# Nanobody mutations at the interface with apoptosis inhibitor 5

The target was apoptosis inhibitor 5 from Boreoeutheria, possibly a single domain of the protein.

Target sequence: MPTVEELYRNYGILADATEQVGQHKDAYQVILDGVKGGTKEKRLAAQFIPKFFKHFPELADSAINAQLDLCEDEDVSVSL

Starting nanobody, numbered sequentially along the chain: EVQLVESGGGLVQAGGSLRLSCVASGIGLNAEFLAWYRQPPGNERDWVATIDDDDTYYADSVKGRFTVSRDNAKNTLYLQMNSLEPEDTATYYCWDVFGSIWGQGTLVTVSS

Here is the predicted structure of the unmutated complex.
Amino acid sequence: MPTVEELYRNYGILADATEQVGQHKDAYQVILDGVKGGTKEKRLAAQFIPKFFKHFPELADSAINAQLDLCEDEDVSVSL
Amino acid sequence: EVQLVESGGGLVQAGGSLRLSCVASGIGLNAEFLAWYRQPPGNERDWVATIDDDDTYYADSVKGRFTVSRDNAKNTLYLQMNSLEPEDTATYYCWDVFGSIWGQGTLVTVSS
Repeated sequence: MPTVEELYRNYGILADATEQVGQHKDAYQVILDGVKGGTKEKRLAAQFIPKFFKHFPELADSAINAQLDLCEDEDVSVSL
Repeated sequence: EVQLVESGGGLVQAGGSLRLSCVASGIGLNAEFLAWYRQPPGNERDWVATIDDDDTYYADSVKGRFTVSRDNAKNTLYLQMNSLEPEDTATYYCWDVFGSIWGQGTLVTVSS
């Protein structure tokens, strides 16, 4: 499971990649895995997943399911 | 309209200290997610530290040496850097996660 540190690190990779965001599928997968973490990780995942969604069509179903799981999560709904 | 302006960078000897500032203008700071990143010369931008309300998080390479803090009255995020090493040489950026904005950066050069 990714930690808060790992989520910020991988999000930074995506944020810095500019035209090459799509080359960093492993970084986006770490962000998706944040939905399995604790309260802080889930809140970060909820904010990070949509930011780069359009760059990863091959992960679209996984990202949608992760976001739906977060919408049902009591901890995340409070932070939204 | 939101802008982030970093300052406090400069040349410092190894073992020295610097305090970086990031002033937000236009709209107040987003209390949930403010972060420091750095870009060493010839390398990619890398995460350094985050403050999330009262919780702080640090990259392993800076734990125990850097401290992130915030002054809401001044809309300012701080990074206190102690025990600086030449590998800390980089342009330091602050970032507001909600606004997806970067500042212009402030250069820190640590000489041996």

Every structure was a prediction, and every judgement of binding was computed from those structures rather than measured.

## The three CDR loops

Trial 1 introduced G99E in the binder's CDR3 and ranked about level with the starting design, which served as the reference (the best design so far). Neither molecule could be placed on the target with confidence, so no contact could be assigned to the glycine or to the glutamate.

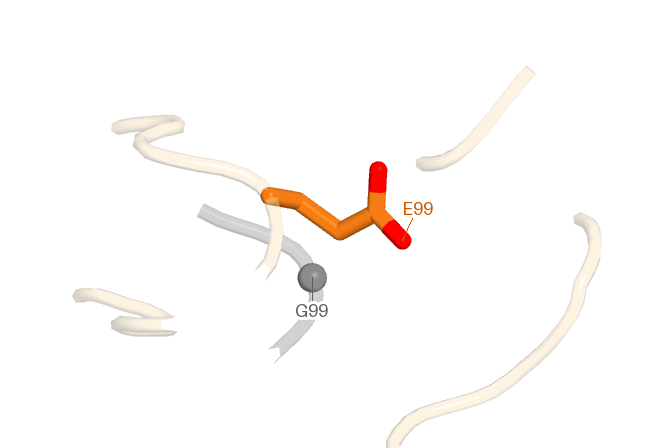
G99E, with no target residue near enough to draw; in close-ups, old side chains are gray, new ones orange and target residues blue. The close-ups each come from a single predicted structure, whose polar contacts are dashed; the text counts only contacts that most of the models share.

Trial 2 combined T50F and Y58F in CDR2 and was predicted to bind worse. One mutation added an aromatic ring and the other removed a hydroxyl group. With the pose still uncertain, the loss could not be traced to a contact or to either mutation.

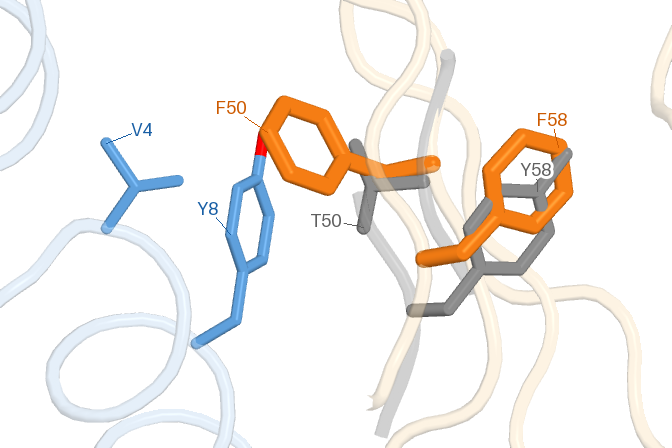
T50F and Y58F, with target V4 and Y8.

In trial 3, Y58M left predicted affinity essentially unchanged. A flexible, nonpolar methionine in place of the CDR2 tyrosine brought the nanobody no closer to a defined position on the target.

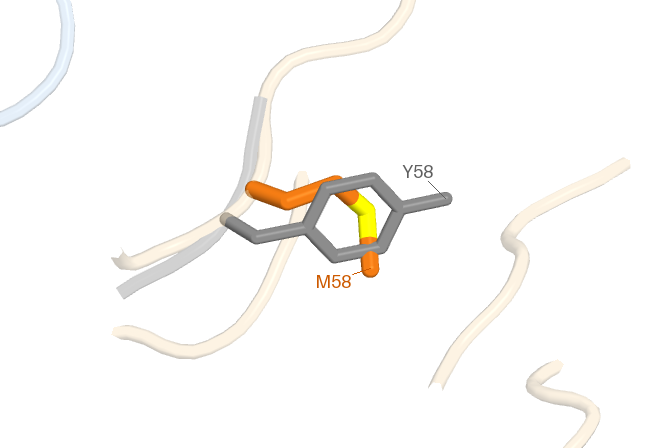
Y58M, with no target residue in drawing range.

Trial 4 made F33I in CDR1 and ranked alongside the reference. The isoleucine lay against target Y8, whereas the phenylalanine had no reliable placement. A branched hydrocarbon can sit well on a tyrosine ring, but this contact brought no evident advantage.

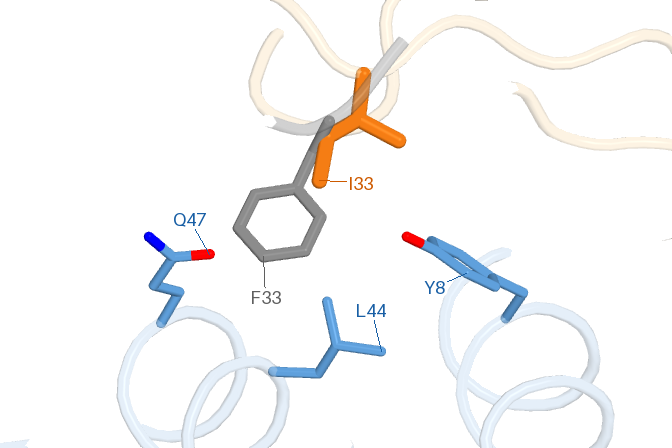
F33I, with target Y8, L44 and Q47.

With Y58R, in trial 5, the nanobody was predicted to bind about as well as before. The arginine reached the edge of target E5. Although their charges were complementary, the two residues only brushed each other and formed no salt bridge.

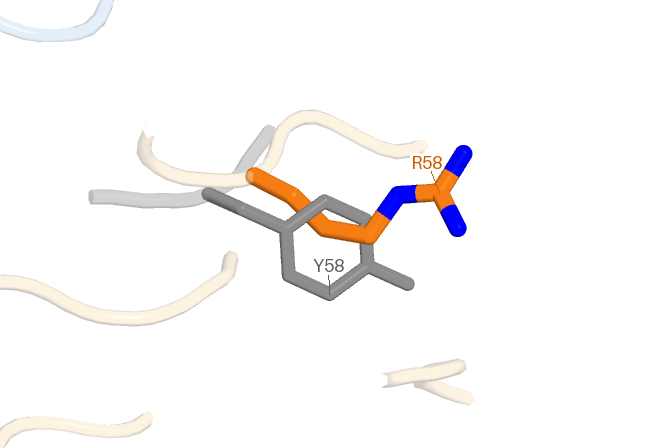
Y58R, with no target residue close enough to show.

Trial 6 paired F33Y with Y58D, and predicted affinity again stayed level. Binder Y33 grazed target Y8, and binder D58 grazed target E5. An acid here fared much as the arginine had, which suggested that charge at position 58 mattered little in this background.

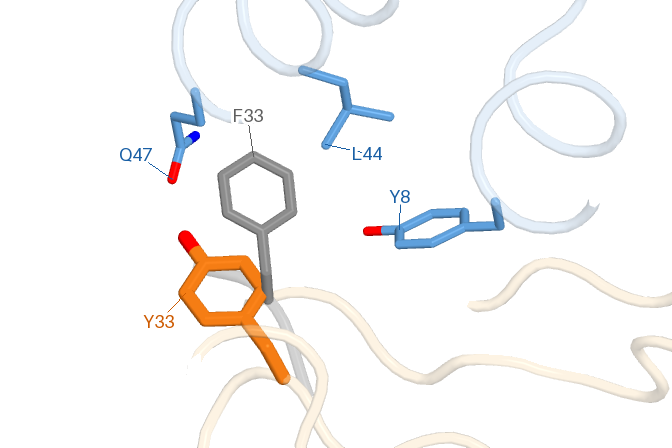
F33Y from trial 6, with target Y8, L44 and Q47.

Trial 7 combined F33Y with Y58E and was neither a better nor a poorer predicted binder. The longer acid also made only marginal contact with target E5, while binder Y33 now skimmed target Q47. None of the mutations so far was carried forward.

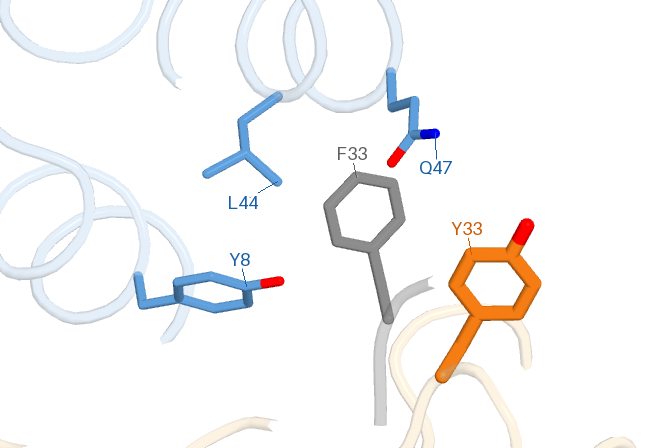
F33Y from trial 7, with target Y8, L44 and Q47.

Y57V, the CDR2 mutation of trial 8, did not appreciably shift the ranking. The new valine rested against target V4, where the tyrosine had lacked a dependable position. This pairing of small hydrophobic side chains was chemically reasonable, but the starting design remained the reference.

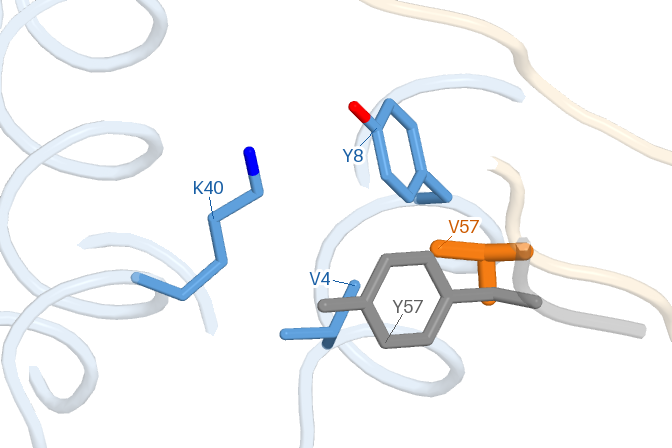
Y57V, with target V4, Y8 and K40.

## The base of CDR3 and the CDR2 surface

Trial 9 combined Y58R with W95I, at the base of CDR3, and was predicted to bind far better. The nanobody now had a defined pose, in which I95 nestled against target Y11 and R58 lightly touched target E5. Because Y58R alone had been neutral, the gain pointed to W95I, although that mutation was never tested without the arginine. The bulky tryptophan may have obstructed an approach to the target helix that the smaller isoleucine allowed. This double mutant became the reference.

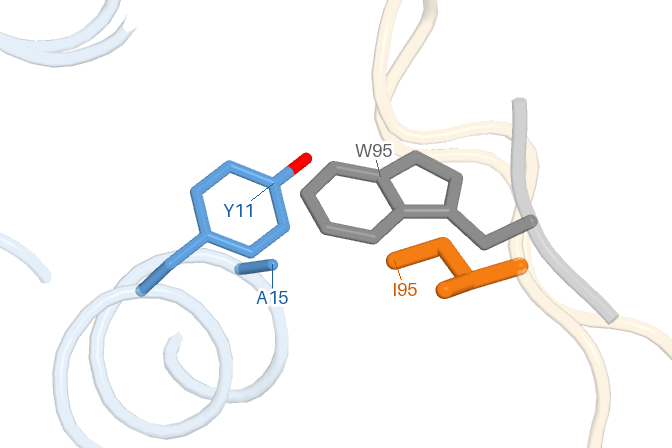
W95I, with target Y11 and A15.

In trial 10, D52S in CDR2 caused a large decrease in predicted affinity. The aspartate had made only faint contact with target Y8 and L44, yet with serine the pose was no longer reliable. Such slight contacts did not explain the loss. The carboxylate may have helped to shape the loop or to complement nearby positive charge.

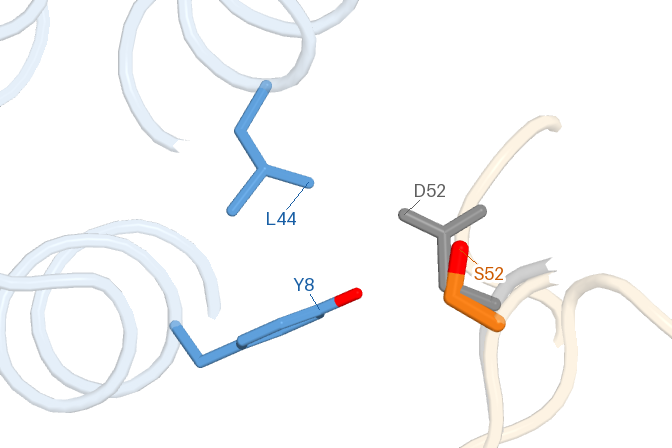
D52S, with target Y8 and L44.

Trial 11 reversed a CDR2 charge with D55K and ranked far lower. The aspartate had lain just within reach of target K40, and the lysine variant could not be docked with confidence. Exchanging a weak attraction for repulsion between two lysines was a plausible cause.

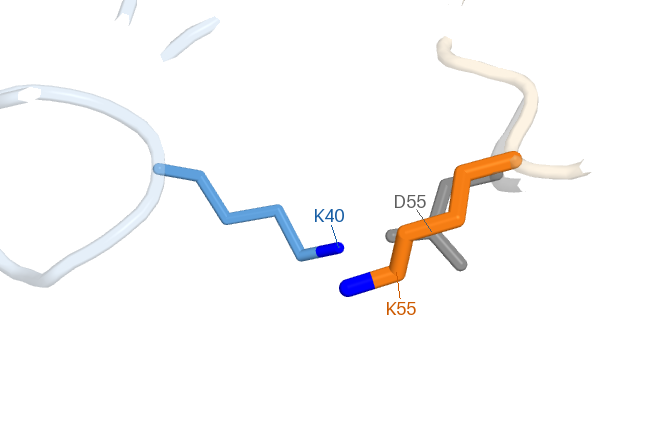
D55K laid onto the reference pose, with target K40.

T50R, in trial 12, gave a much poorer predicted binder. In the reference, this CDR2 threonine sat against the ring of target Y8, whereas the arginine variant had no settled pose. A long, charged side chain probably could not fit the space. Crowding would also be consistent with trial 2, although T50F had not been tested alone.

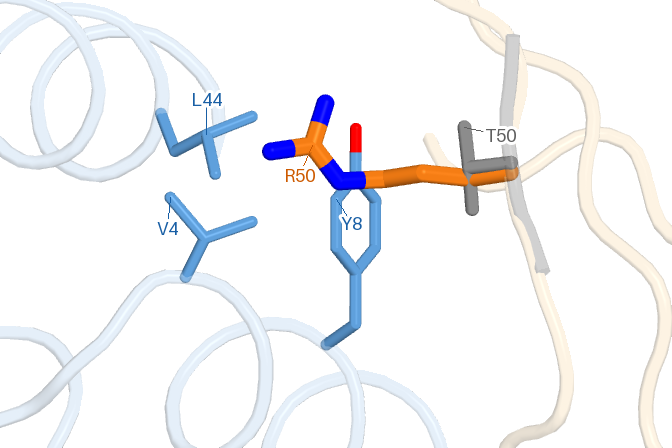
T50R laid onto the reference pose, with target V4, Y8 and L44.

Trial 13 tested R58G, and predicted affinity decreased. Glycine kept the marginal contact with target E5, but the interface shifted elsewhere. Binder K63 gained a salt bridge to target E5, while binder Y57 lost its packing against target K40 and binder W102 lost its packing against target A15. Since several side chains had been interchangeable here in the starting design, the cost may have come from glycine loosening the backbone more than from the missing charge.

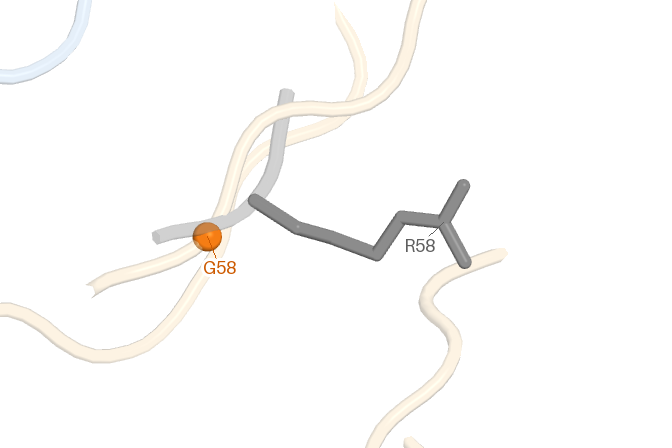
R58G, with no target residue near enough to draw.

## CDR3 and CDR1 along the target helices

In trial 14, the CDR3 mutation D96A ranked lower than the reference. The aspartate had brushed target Y11, and the alanine kept no consistent contact with the target. So little contact was lost that an indirect role seemed more likely, perhaps in holding the loop in a suitable shape.

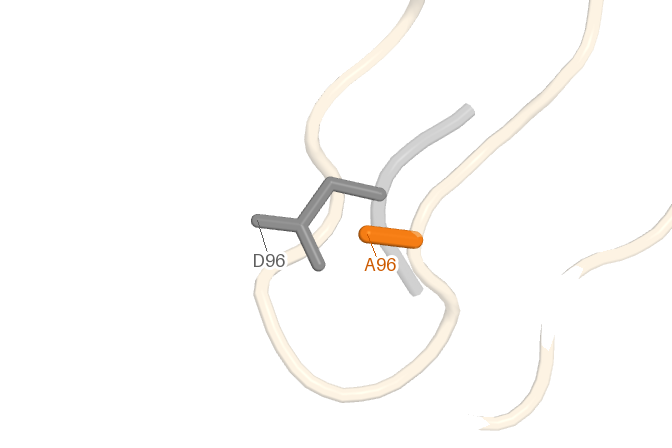
D96A, with no target residue in drawing range.

Trial 15 made D52N in CDR2 and was predicted to bind far worse. The light contacts with target Y8 and L44 again gave way to an uncertain pose. Asparagine is close to aspartate in size and shape but carries no charge. Together with D52S, this suggested that the position needed the carboxylate itself, although the contacts revealed no charged partner for it.

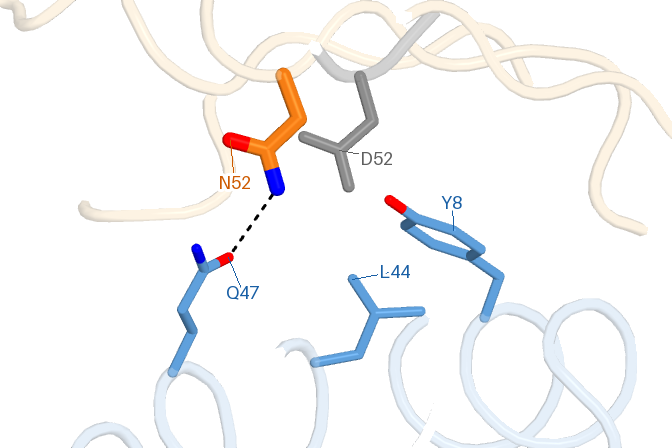
D52N, with target Y8, L44 and Q47.

With F98D in CDR3, trial 16 produced a large increase in predicted affinity. Both the old and the new residue formed a backbone hydrogen bond with target K51, so that bond did not account for the difference. An acid probably suited the surroundings of this lysine better than a hydrophobic ring, even without a salt bridge. Elsewhere, binder framework residue R45 came to lie against target D16, which hinted at a small adjustment of the whole pose. F98D was carried into the new reference.

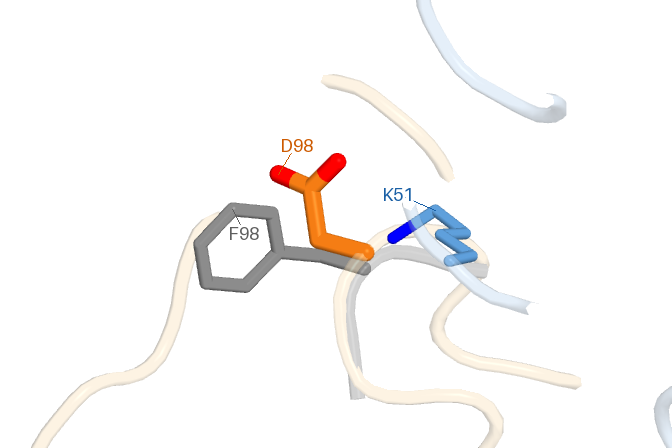
F98D, with target K51.

Trial 17 placed D96Y in the same loop and ranked far lower. Like alanine before it, tyrosine lost the faint contact with target Y11 and found no lasting partner. Both a small and a large neutral residue had thus fallen short of the aspartate, consistent with a role for the acid in organizing CDR3, though the contacts did not establish this.

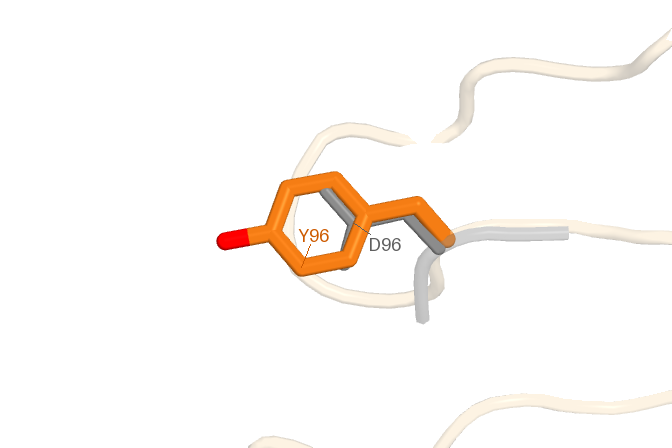
D96Y, with no target residue close enough to show.

F33Q in CDR1, tested in trial 18, gave a better predicted binder. The phenylalanine had leaned against target Y8 and Q47, and the glutamine formed hydrogen bonds to both. Its amide can donate and accept such bonds, which probably matched these polar partners better than packing alone. Isoleucine and tyrosine had brought no gain here, but they had been tried only in the starting background. The mutation was kept.

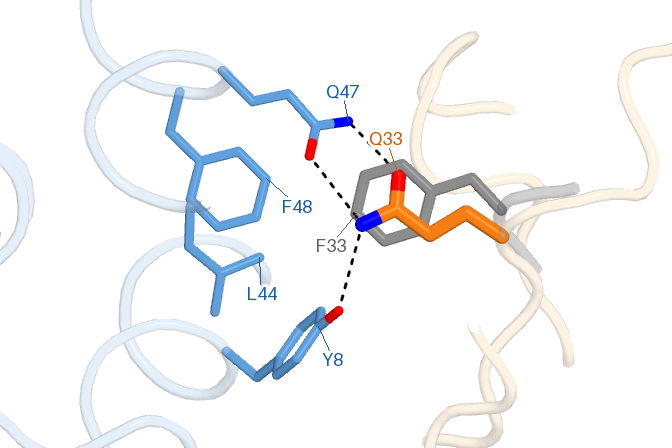
F33Q, with target Y8, L44, Q47 and F48.

## The interface as a whole

The best design was that of trial 18, carrying F33Q, Y58R, W95I and F98D. It ranked far higher than the starting nanobody and had a confidently predicted interface.

Final sequence: EVQLVESGGGLVQAGGSLRLSCVASGIGLNAEQLAWYRQPPGNERDWVATIDDDDTYRADSVKGRFTVSRDNAKNTLYLQMNSLEPEDTATYYCIDVDGSIWGQGTLVTVSS

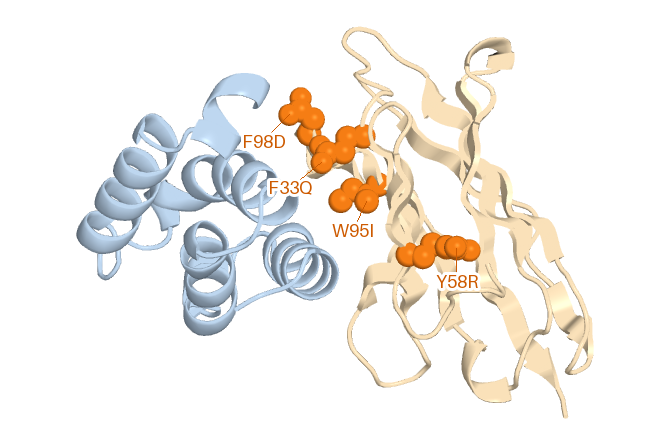
The final complex, with the target in pale blue, the binder in pale orange and side chains that differ from the start as orange spheres.

The predictions favored a binder that covered two tyrosines on the target's helical surface. Target Y8 was enclosed by binder Y37, W47, T50 and V97 and hydrogen-bonded to binder Q33, which also bonded to target Q47. Target Y11 met the branched hydrophobic side chains of binder I95 and V97 and the polar S100, with V97 also reaching target F48.

Around this center, the modelled interface relied on complementary charge and on the nanobody framework. Binder R45 and D46 formed salt bridges with target D16 and R9, respectively. Binder W102 covered target A15 and D16, and binder Y57 lay against target V4 and K40. Most of these binder residues were never mutated, so their importance was inferred from the structure alone.

Among the binder positions tested, the predictions favored a compact hydrophobic residue at 95, a hydrogen-bonding amide at 33, a small side chain at 50 and an acid at 98, beside target K51. They also favored keeping the aspartates at 52, 55 and 96, despite their slight contacts. They weighed against tryptophan at 95, a long charged residue at 50, a positive charge facing target K40, neutral replacements at 52 or 96, and glycine in place of arginine at 58.